Side-chain edits at a nanobody interface with an Aeromonas DUF2787 domain-containing protein

The target, a DUF2787 domain-containing protein from Aeromonas: MTPSKPLQALFTKIIGSYPDATALTLNFRSPDYSADTGGYRPVEIRLEKRAGSWGMAYVTEFTYLGGELVKDLDFDFNAGLASQLWCGERPLATTMDLYRLWERNFLDYHRMEVYRLKITPE

The starting binder, a nanobody (VHH) of 122 residues: DVQLVESGGGLVQPGGSLRLSCAASGRTSILSRMGWFRQAPGKEREFIGAILLSDGSTYYALSEKGRFTISRDNSKNTLYLQMNSLRPEDTAVYYCAAVGNRFNHPDSRVYWGQGTLVTVSS

This is the structural model for those sequences.
């Protein structure tokens, strides 16, 4: 699965700031998100460098369930699987429309500056 | 806002059947998934199964497959749980839950009903 050009541009800028890293974990969080009021859900994206090339390892969006933050939407590019809370795992290839919808909304929210980004290099 | 109201609970003999209903009201167009949970006294809340509202696909916890069936009528606002071959260990409060559509609505969250009691006893 190939990220859109705007998402690729975001990753390229971040990667350029960490020339020694071989993996980056990107954690996007809205400070206003809460179990009581909702809001923009946390997103975690992991990038990994393999054979000199960077790629996405996974994209996870979280939700509160009973006061605990749990995975709701998960695209695991390494395993070739996607999942949604309560609905089990499916082959990633069958979820292309879901991923594209998620990506478009995520990029809109990023452009709106709703997230604080924390980067953990490895 | 989404409100979920369960009904159909009651006393039933072992081997009997019950059909639970969950009426959803309010901004139901933001929902993506609905499901059933139960909680016996002194135990943790247990997942039973769920339905994906976009295509009607159903997913069940492995232990409940074969006795319980989740369905939705054509109104799209009522979820059912058909329970057959009931046993005393099925005695619990049964909860309806729903997850909002994160992609198009920033205040998506998990919604819960108040629960309906099912007692399986001679």
């Amino acid at each position: 699965m190939t990220p859109s050009k705007p998402l690729q541009a975001l990753f390229t800028k971040i990667i350029g700031s960490y020339p020694d890293a071989t993996a980056l974990t990107l954690n996007f969080r809205s400070p206003d998100y809460s179990a009581d009021t909702g809001g923009y859900r946390p997103v975690e994206i992991r990038l990994e460098k393999r054979a000199g090339s960077w790629g996405m390892a996974y994209v996870t969006e979280f939700t509160y369930l009973g006061g605990e933050l749990v995975k709701d939407l998960d695209f695991d590019f390494n395993a070739g699987l996607a999942s949604q809370l309560w609905c089990g795992e499916r082959p990633l290839a069958t979820t292309m429309d879901l991923y594209r919808l998620w990506e478009r909304n995520f990029l809109d929210y990023h452009r709106m500056e709703v997230y604080r980004l924390k980067i953990t290099p490895e | 806002d989404v409100q979920l109201v369960e009904s159909g609970g009651g006393l039933v003999q072992p081997g009997g059947s019950l059909r639970l209903s969950c009426a959803a009201s309010g901004r139901t167009s933001i929902l993506s998934r609905m499901g059933w949970f139960r909680q016996a006294p002194g135990k943790e809340r247990e997942f039973i199964g769920a339905i994906l509202l976009s295509d009607g696909s159903t997913y069940y916890a492995l232990s409940e497959k074969g006795r319980f069936t989740i369905s939705r009528d054509n109104s799209k606002n009522t979820l059912y749980l058909q329970m057959n071959s009931l046993r005393p260990e099925d005695t619990a409060v049964y909860y309806c839950a729903a997850v909002g559509n994160r992609f198009n609505h920033p205040d998506s969250r998990v919604y819960w009903g108040q629960g309906t009691l099912v007692t399986v006893s001679s």

In the starting complex, target Trp86 lies among binder Phe37, Phe47, Ala50, Ala97, Val99 and Val110. Binder Arg33 and Arg102 form salt bridges with target Asp72 and Glu61, respectively. The binder's third complementarity-determining region (CDR3) also reaches a helical surface around target Leu101, a loop running from Asp36 to Arg41, and Leu65 on a strand.

All structures and binding effects here are computed predictions, with no experimental measurement behind them. Residues are numbered sequentially along each chain, not by an antibody scheme. Each design is made from the running best, initially the starting binder, and compared with it.

1. The edit p.Gly35Met, in CDR1, gives a poorer predicted binder. Binder Gly35 only grazes target Trp86, and the methionine design cannot be placed reliably on the target. A side chain here may crowd the space around the tryptophan.

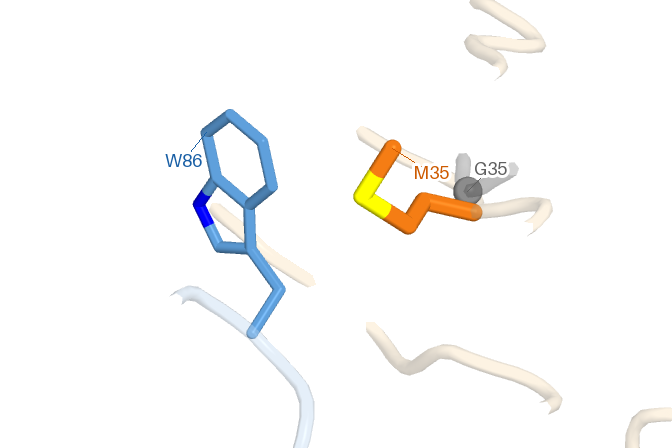
The edit p.Gly35Met beside target Trp86, with the old residue in gray, the new one in orange and the target in blue. Only one of the repeated predictions is pictured each time, with dashes for its possible hydrogen bonds; the discussion ignores those that don't recur across predictions.

2. With p.Tyr59Ile, in CDR2, the nanobody is predicted to bind more weakly. The tyrosine rests against target Cys87, a contact that a shorter, branched side chain might not reproduce. No dependable model of the new complex is available to check this.

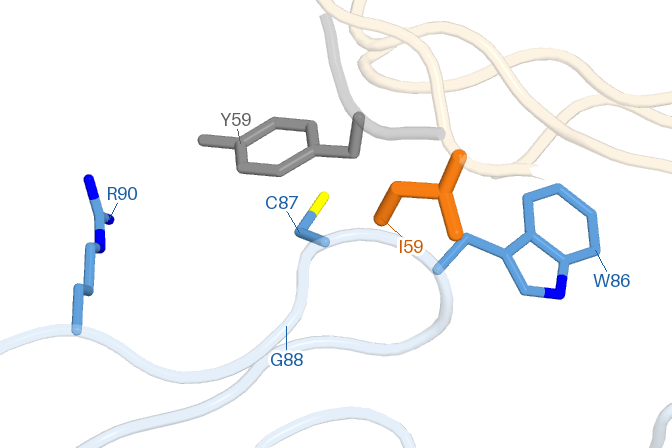
The edit p.Tyr59Ile with target Trp86, Cys87, Gly88 and Arg90.

3. The CDR3 edit p.Arg109Lys leaves predicted binding about the same and is not kept. Both side chains hydrogen-bond to the backbone of target Asp36, although lysine gives up arginine's contact with target Thr37. Either long, positively charged donor seems to serve.

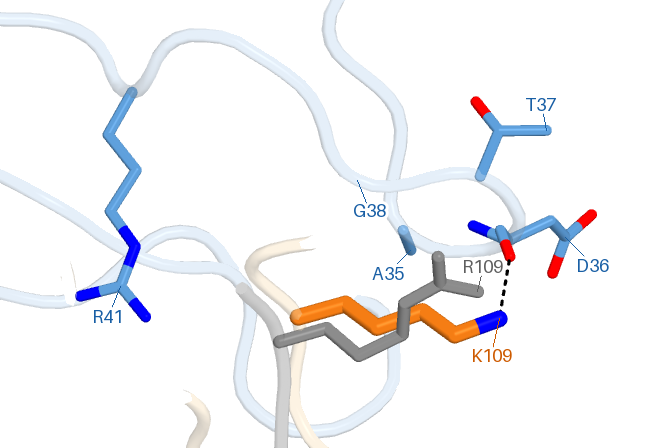
The edit p.Arg109Lys with target Ala35, Asp36, Thr37 and Arg41.

4. The design carrying p.Val110Asp, in CDR3, is a far better predicted binder and becomes the running best. Valine touches target Leu65 and Trp86. Aspartate keeps the leucine contact, leaves the tryptophan and hydrogen-bonds to the backbone of target Gly66, which binder Trp112 now also meets. A carboxylate can accept a bond from a backbone amide, as valine's side chain cannot, and this probably outweighs the packing lost elsewhere.

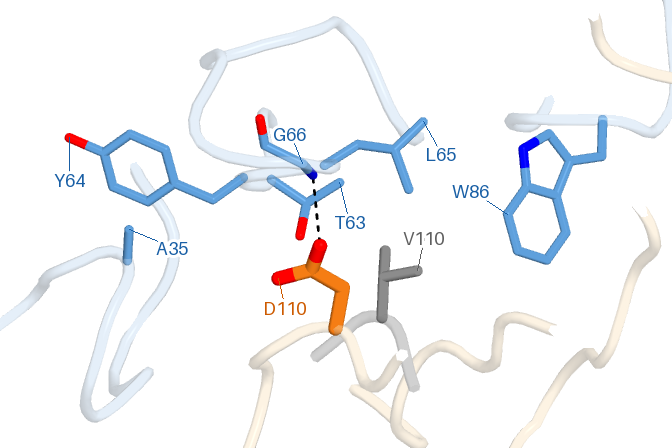
The edit p.Val110Asp with target Tyr64, Leu65, Gly66 and Trp86.

5. Together, p.Ala50Phe in CDR2 and p.Phe103Leu in CDR3 make a far poorer predicted binder. Beforehand, binder Ala50 adjoins target Trp86, while binder Phe103 lies against target Leu98, Leu101 and Asn105. The edited complex has no trustworthy structure. Crowding near the tryptophan and reduced coverage of the helix are both plausible, but their effects cannot be separated.

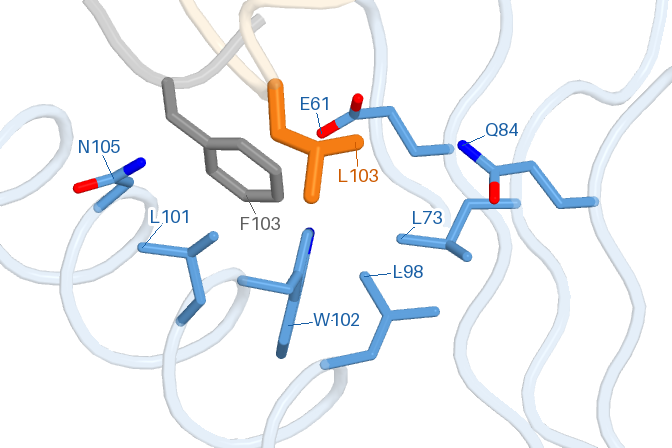
The edit p.Phe103Leu with target Leu98, Leu101, Trp102 and Asn105.

6. With the CDR3 edits p.Asn104Met and p.Asp110Val, the design is predicted to bind more weakly. Binder Asn104 just brushes target Tyr109, and methionine finds no lasting partner. Valine regains target Trp86 but forfeits the bond to target Gly66, and binder Pro106 loses its backbone bond to target Gly39. Design 4 suggests that removing the aspartate is the main cost.

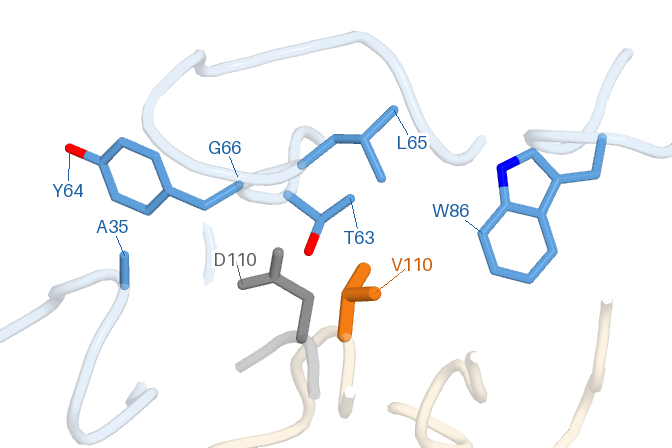
The edit p.Asp110Val with target Leu65, Gly66 and Trp86.

7. Combining p.Arg33Tyr in CDR1 with p.Phe103Ile yields a much poorer predicted binder. Binder Arg33 pairs with target Asp72, donates a hydrogen bond to the backbone of target Leu85 and leans on target Trp86. Tyrosine lacks the charge, and isoleucine lacks the broad ring that binder Phe103 lays on the helix. Either loss could matter, and the new binding geometry is uncertain.

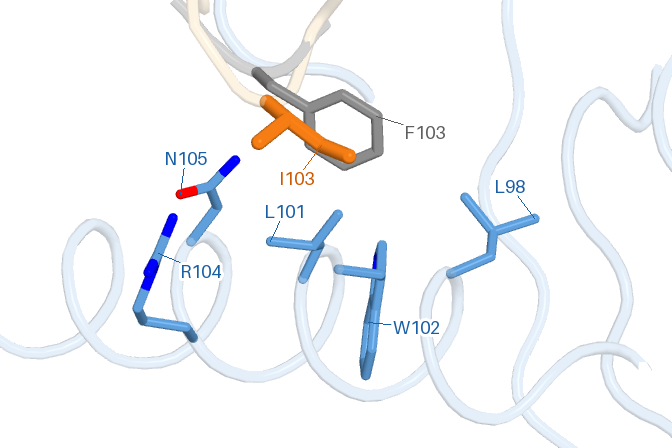
The edit p.Phe103Ile with target Leu98, Leu101, Trp102 and Asn105.

8. The design with p.Asp110Ile is predicted to bind far more weakly. Its position on the target is unresolved, but a hydrocarbon side chain cannot replace aspartate's hydrogen bond to target Gly66. Despite the neighboring target Leu65, this spot appears to need more than hydrophobic bulk.

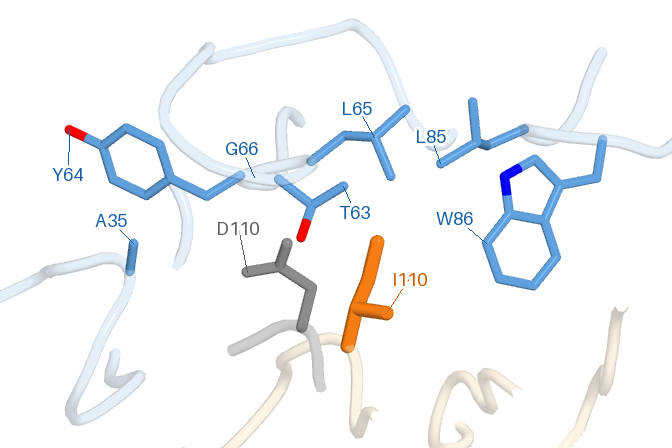
The edit p.Asp110Ile with target Leu65, Gly66, Leu85 and Trp86.

9. The CDR3 pair p.Arg102Leu and p.Asp110Thr produces a far poorer predicted binder. Leucine loses arginine's salt bridge to target Glu61, and its backbone bonds to target Asn105 instead. Threonine touches target Trp86 and bonds to the backbone of target Tyr64 rather than Gly66. The new bonds apparently do not repay the old interactions, though each edit's share is unknown.

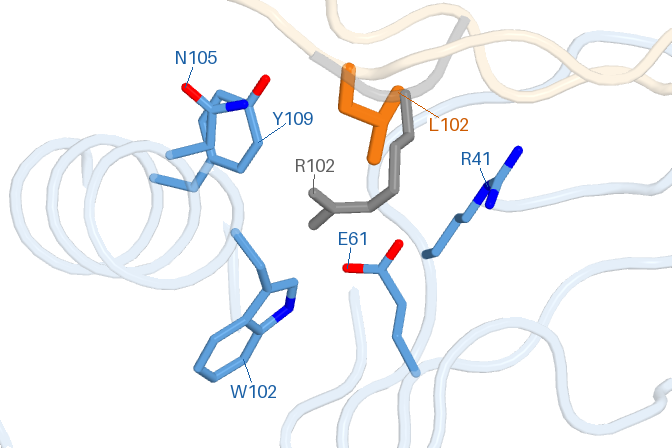
The edit p.Arg102Leu with target Arg41, Glu61, Asn105 and Tyr109.

10. After p.Arg109Gly, the nanobody is predicted to bind more weakly. Arginine lies against target Asp36 and bonds to its backbone, whereas glycine holds no persistent contact. Since lysine is tolerated, the likely requirement is a donor long enough to reach this loop.

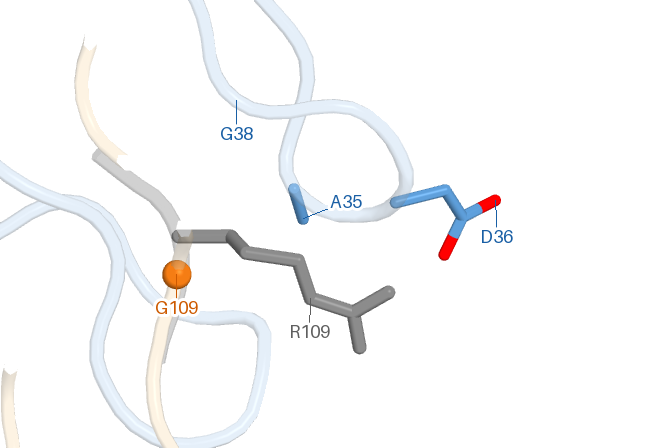
The edit p.Arg109Gly with target Ala35, Asp36 and Gly38.

11. The edit p.Gly35Asn makes a far poorer predicted binder. Asparagine keeps no regular contact where glycine skimmed target Trp86, and the nanobody shifts on the target. Binder Phe37 and Val99 leave that tryptophan, and binder Tyr59 leaves target Cys87. New contacts, including a salt bridge from binder Arg45 to target Asp36, seem a poor exchange for the disturbed pocket.

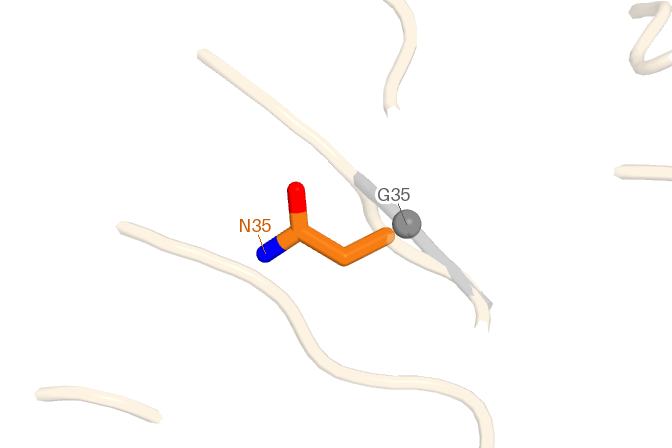
The edit p.Gly35Asn, with the old binder laid onto the new pose and no target residue near enough to draw.

12. With p.Ser29Phe in CDR1 and p.Val99Ile in CDR3, the design is predicted to bind far more tightly, and both edits join Asp110 in the running best. Neither residue at binder position 29 makes a sustained target contact. Isoleucine, one carbon larger than valine, keeps target Trp86 and also reaches target Leu85, while binder Ala97 regains the tryptophan. Fuller hydrophobic packing is a reasonable explanation, but neither edit is tested alone.

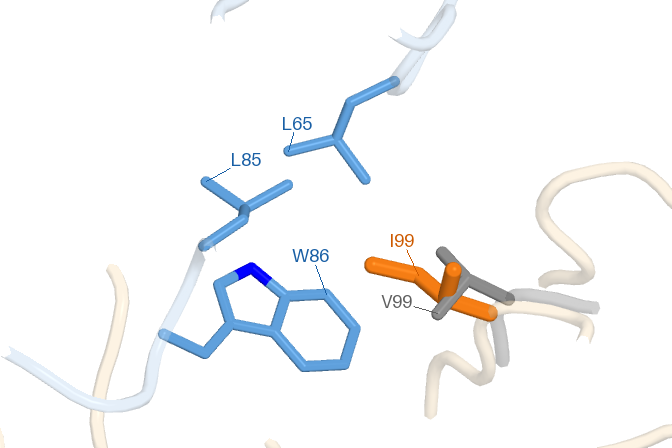
The edit p.Val99Ile with target Leu65, Leu85 and Trp86.

13. The CDR3 edit p.His105Pro leaves predicted binding essentially unchanged and is not carried forward. Histidine has no stable partner, whereas proline touches target Gly39 and Tyr40 and makes a backbone hydrogen bond with the glycine. Binder Pro106 loses those same interactions, so the contact appears simply to pass between neighbors.

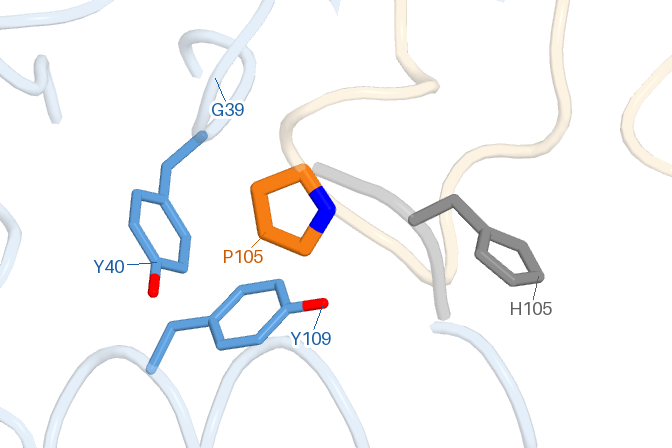
The edit p.His105Pro with target Gly39, Tyr40 and Tyr109.

14. The edit p.Ile99Leu gives a better predicted binder, which becomes the running best. Both isomers contact target Leu85 and Trp86, so their partners alone do not explain the gain. Leucine's branching may fit more comfortably. Binder Arg102 also gains a hydrogen bond to target Gln84 and is no longer near the positive charge of target Arg41, which may help.

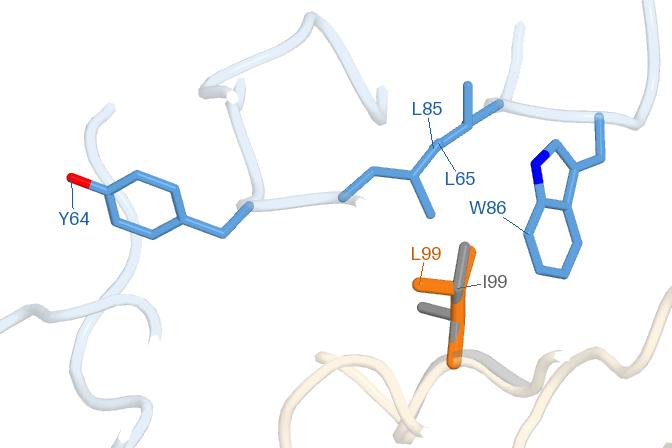
The edit p.Ile99Leu with target Tyr64, Leu65, Leu85 and Trp86.

15. The design combining p.Arg33Met and p.Asp110Ile is predicted to bind much more weakly. Methionine touches target Trp86 and Cys87, and isoleucine touches target Leu65 and Trp86. Gone are the salt bridge to target Asp72 and the bonds to the target backbone at Leu85 and Gly66, along with binder Arg102's bridge to target Glu61. Nonpolar contact seems unable to replace this network. Because p.Asp110Ile is costly alone, the methionine's share is unclear.

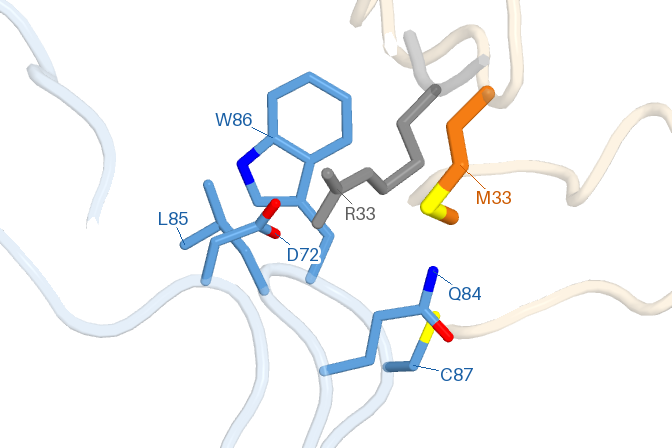
The edit p.Arg33Met with target Asp72, Leu85, Trp86 and Cys87.

16. Making p.Arg102Gly and p.Arg109Ser together results in a poorer predicted binder. Binder Arg102 bridges target Glu61 and Asp72, bonds to target Gln84 and touches target Leu73, while binder Arg109 bonds to the target backbone at Ala35 and Asp36. The replacements make only glancing contacts, probably for lack of reach and charge, and either may contribute to the decline.

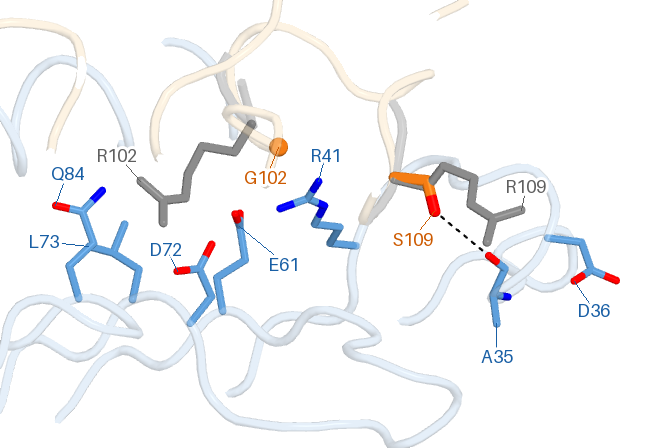
The edits p.Arg102Gly and p.Arg109Ser with target Ala35, Asp36, Glu61, Asp72 and Gln84.

17. With p.Gly35Leu, the nanobody is a far poorer predicted binder. Leucine makes fuller contact with target Trp86 than glycine does, but binder Arg33, Ala50 and Ala97 all lose theirs. Taken with the methionine and asparagine designs, this suggests that glycine is useful for the room it leaves.

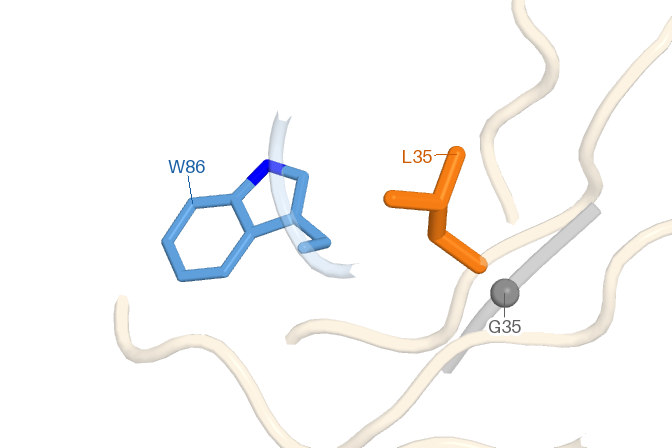
The edit p.Gly35Leu beside target Trp86.

The best design overall is design 14, which differs from the start by p.Ser29Phe, p.Val99Leu and p.Val110Asp. It is predicted to bind far more tightly than the starting nanobody, and its interface is modelled with confidence.

Its sequence: DVQLVESGGGLVQPGGSLRLSCAASGRTFILSRMGWFRQAPGKEREFIGAILLSDGSTYYALSEKGRFTISRDNSKNTLYLQMNSLRPEDTAVYYCAALGNRFNHPDSRDYWGQGTLVTVSS

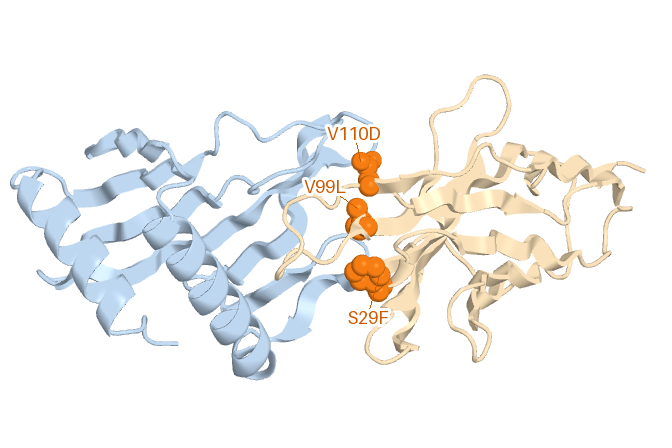
The whole final complex, with the target in pale blue, the binder in pale orange and the side chains that differ from the start as orange spheres.

The predictions favor a binder that surrounds target Trp86 with a hydrophobic pocket while leaving room for the ring. Binder Phe37, Phe47, Ala50 and Ala97 line that pocket, and Gly35 appears to keep it open. At binder position 99, leucine is preferred to isoleucine against target Leu85 and Trp86. Binder Tyr59 is favored against target Cys87, and binder Phe103 covers the target helix, although it is only ever replaced alongside another edit. The separate value of binder Phe29 is likewise unknown.

Around the pocket, the predictions favor specific polar side chains on the binder: aspartate at 110 for the backbone of target Gly66, and arginine or lysine at 109 for the backbone of target Asp36. Paired edits also support keeping arginines at 33 and 102, facing target Asp72 and Glu61. The changes to avoid are adding a side chain at binder position 35, putting a hydrophobic residue at 110, and exchanging these arginines for short or uncharged residues.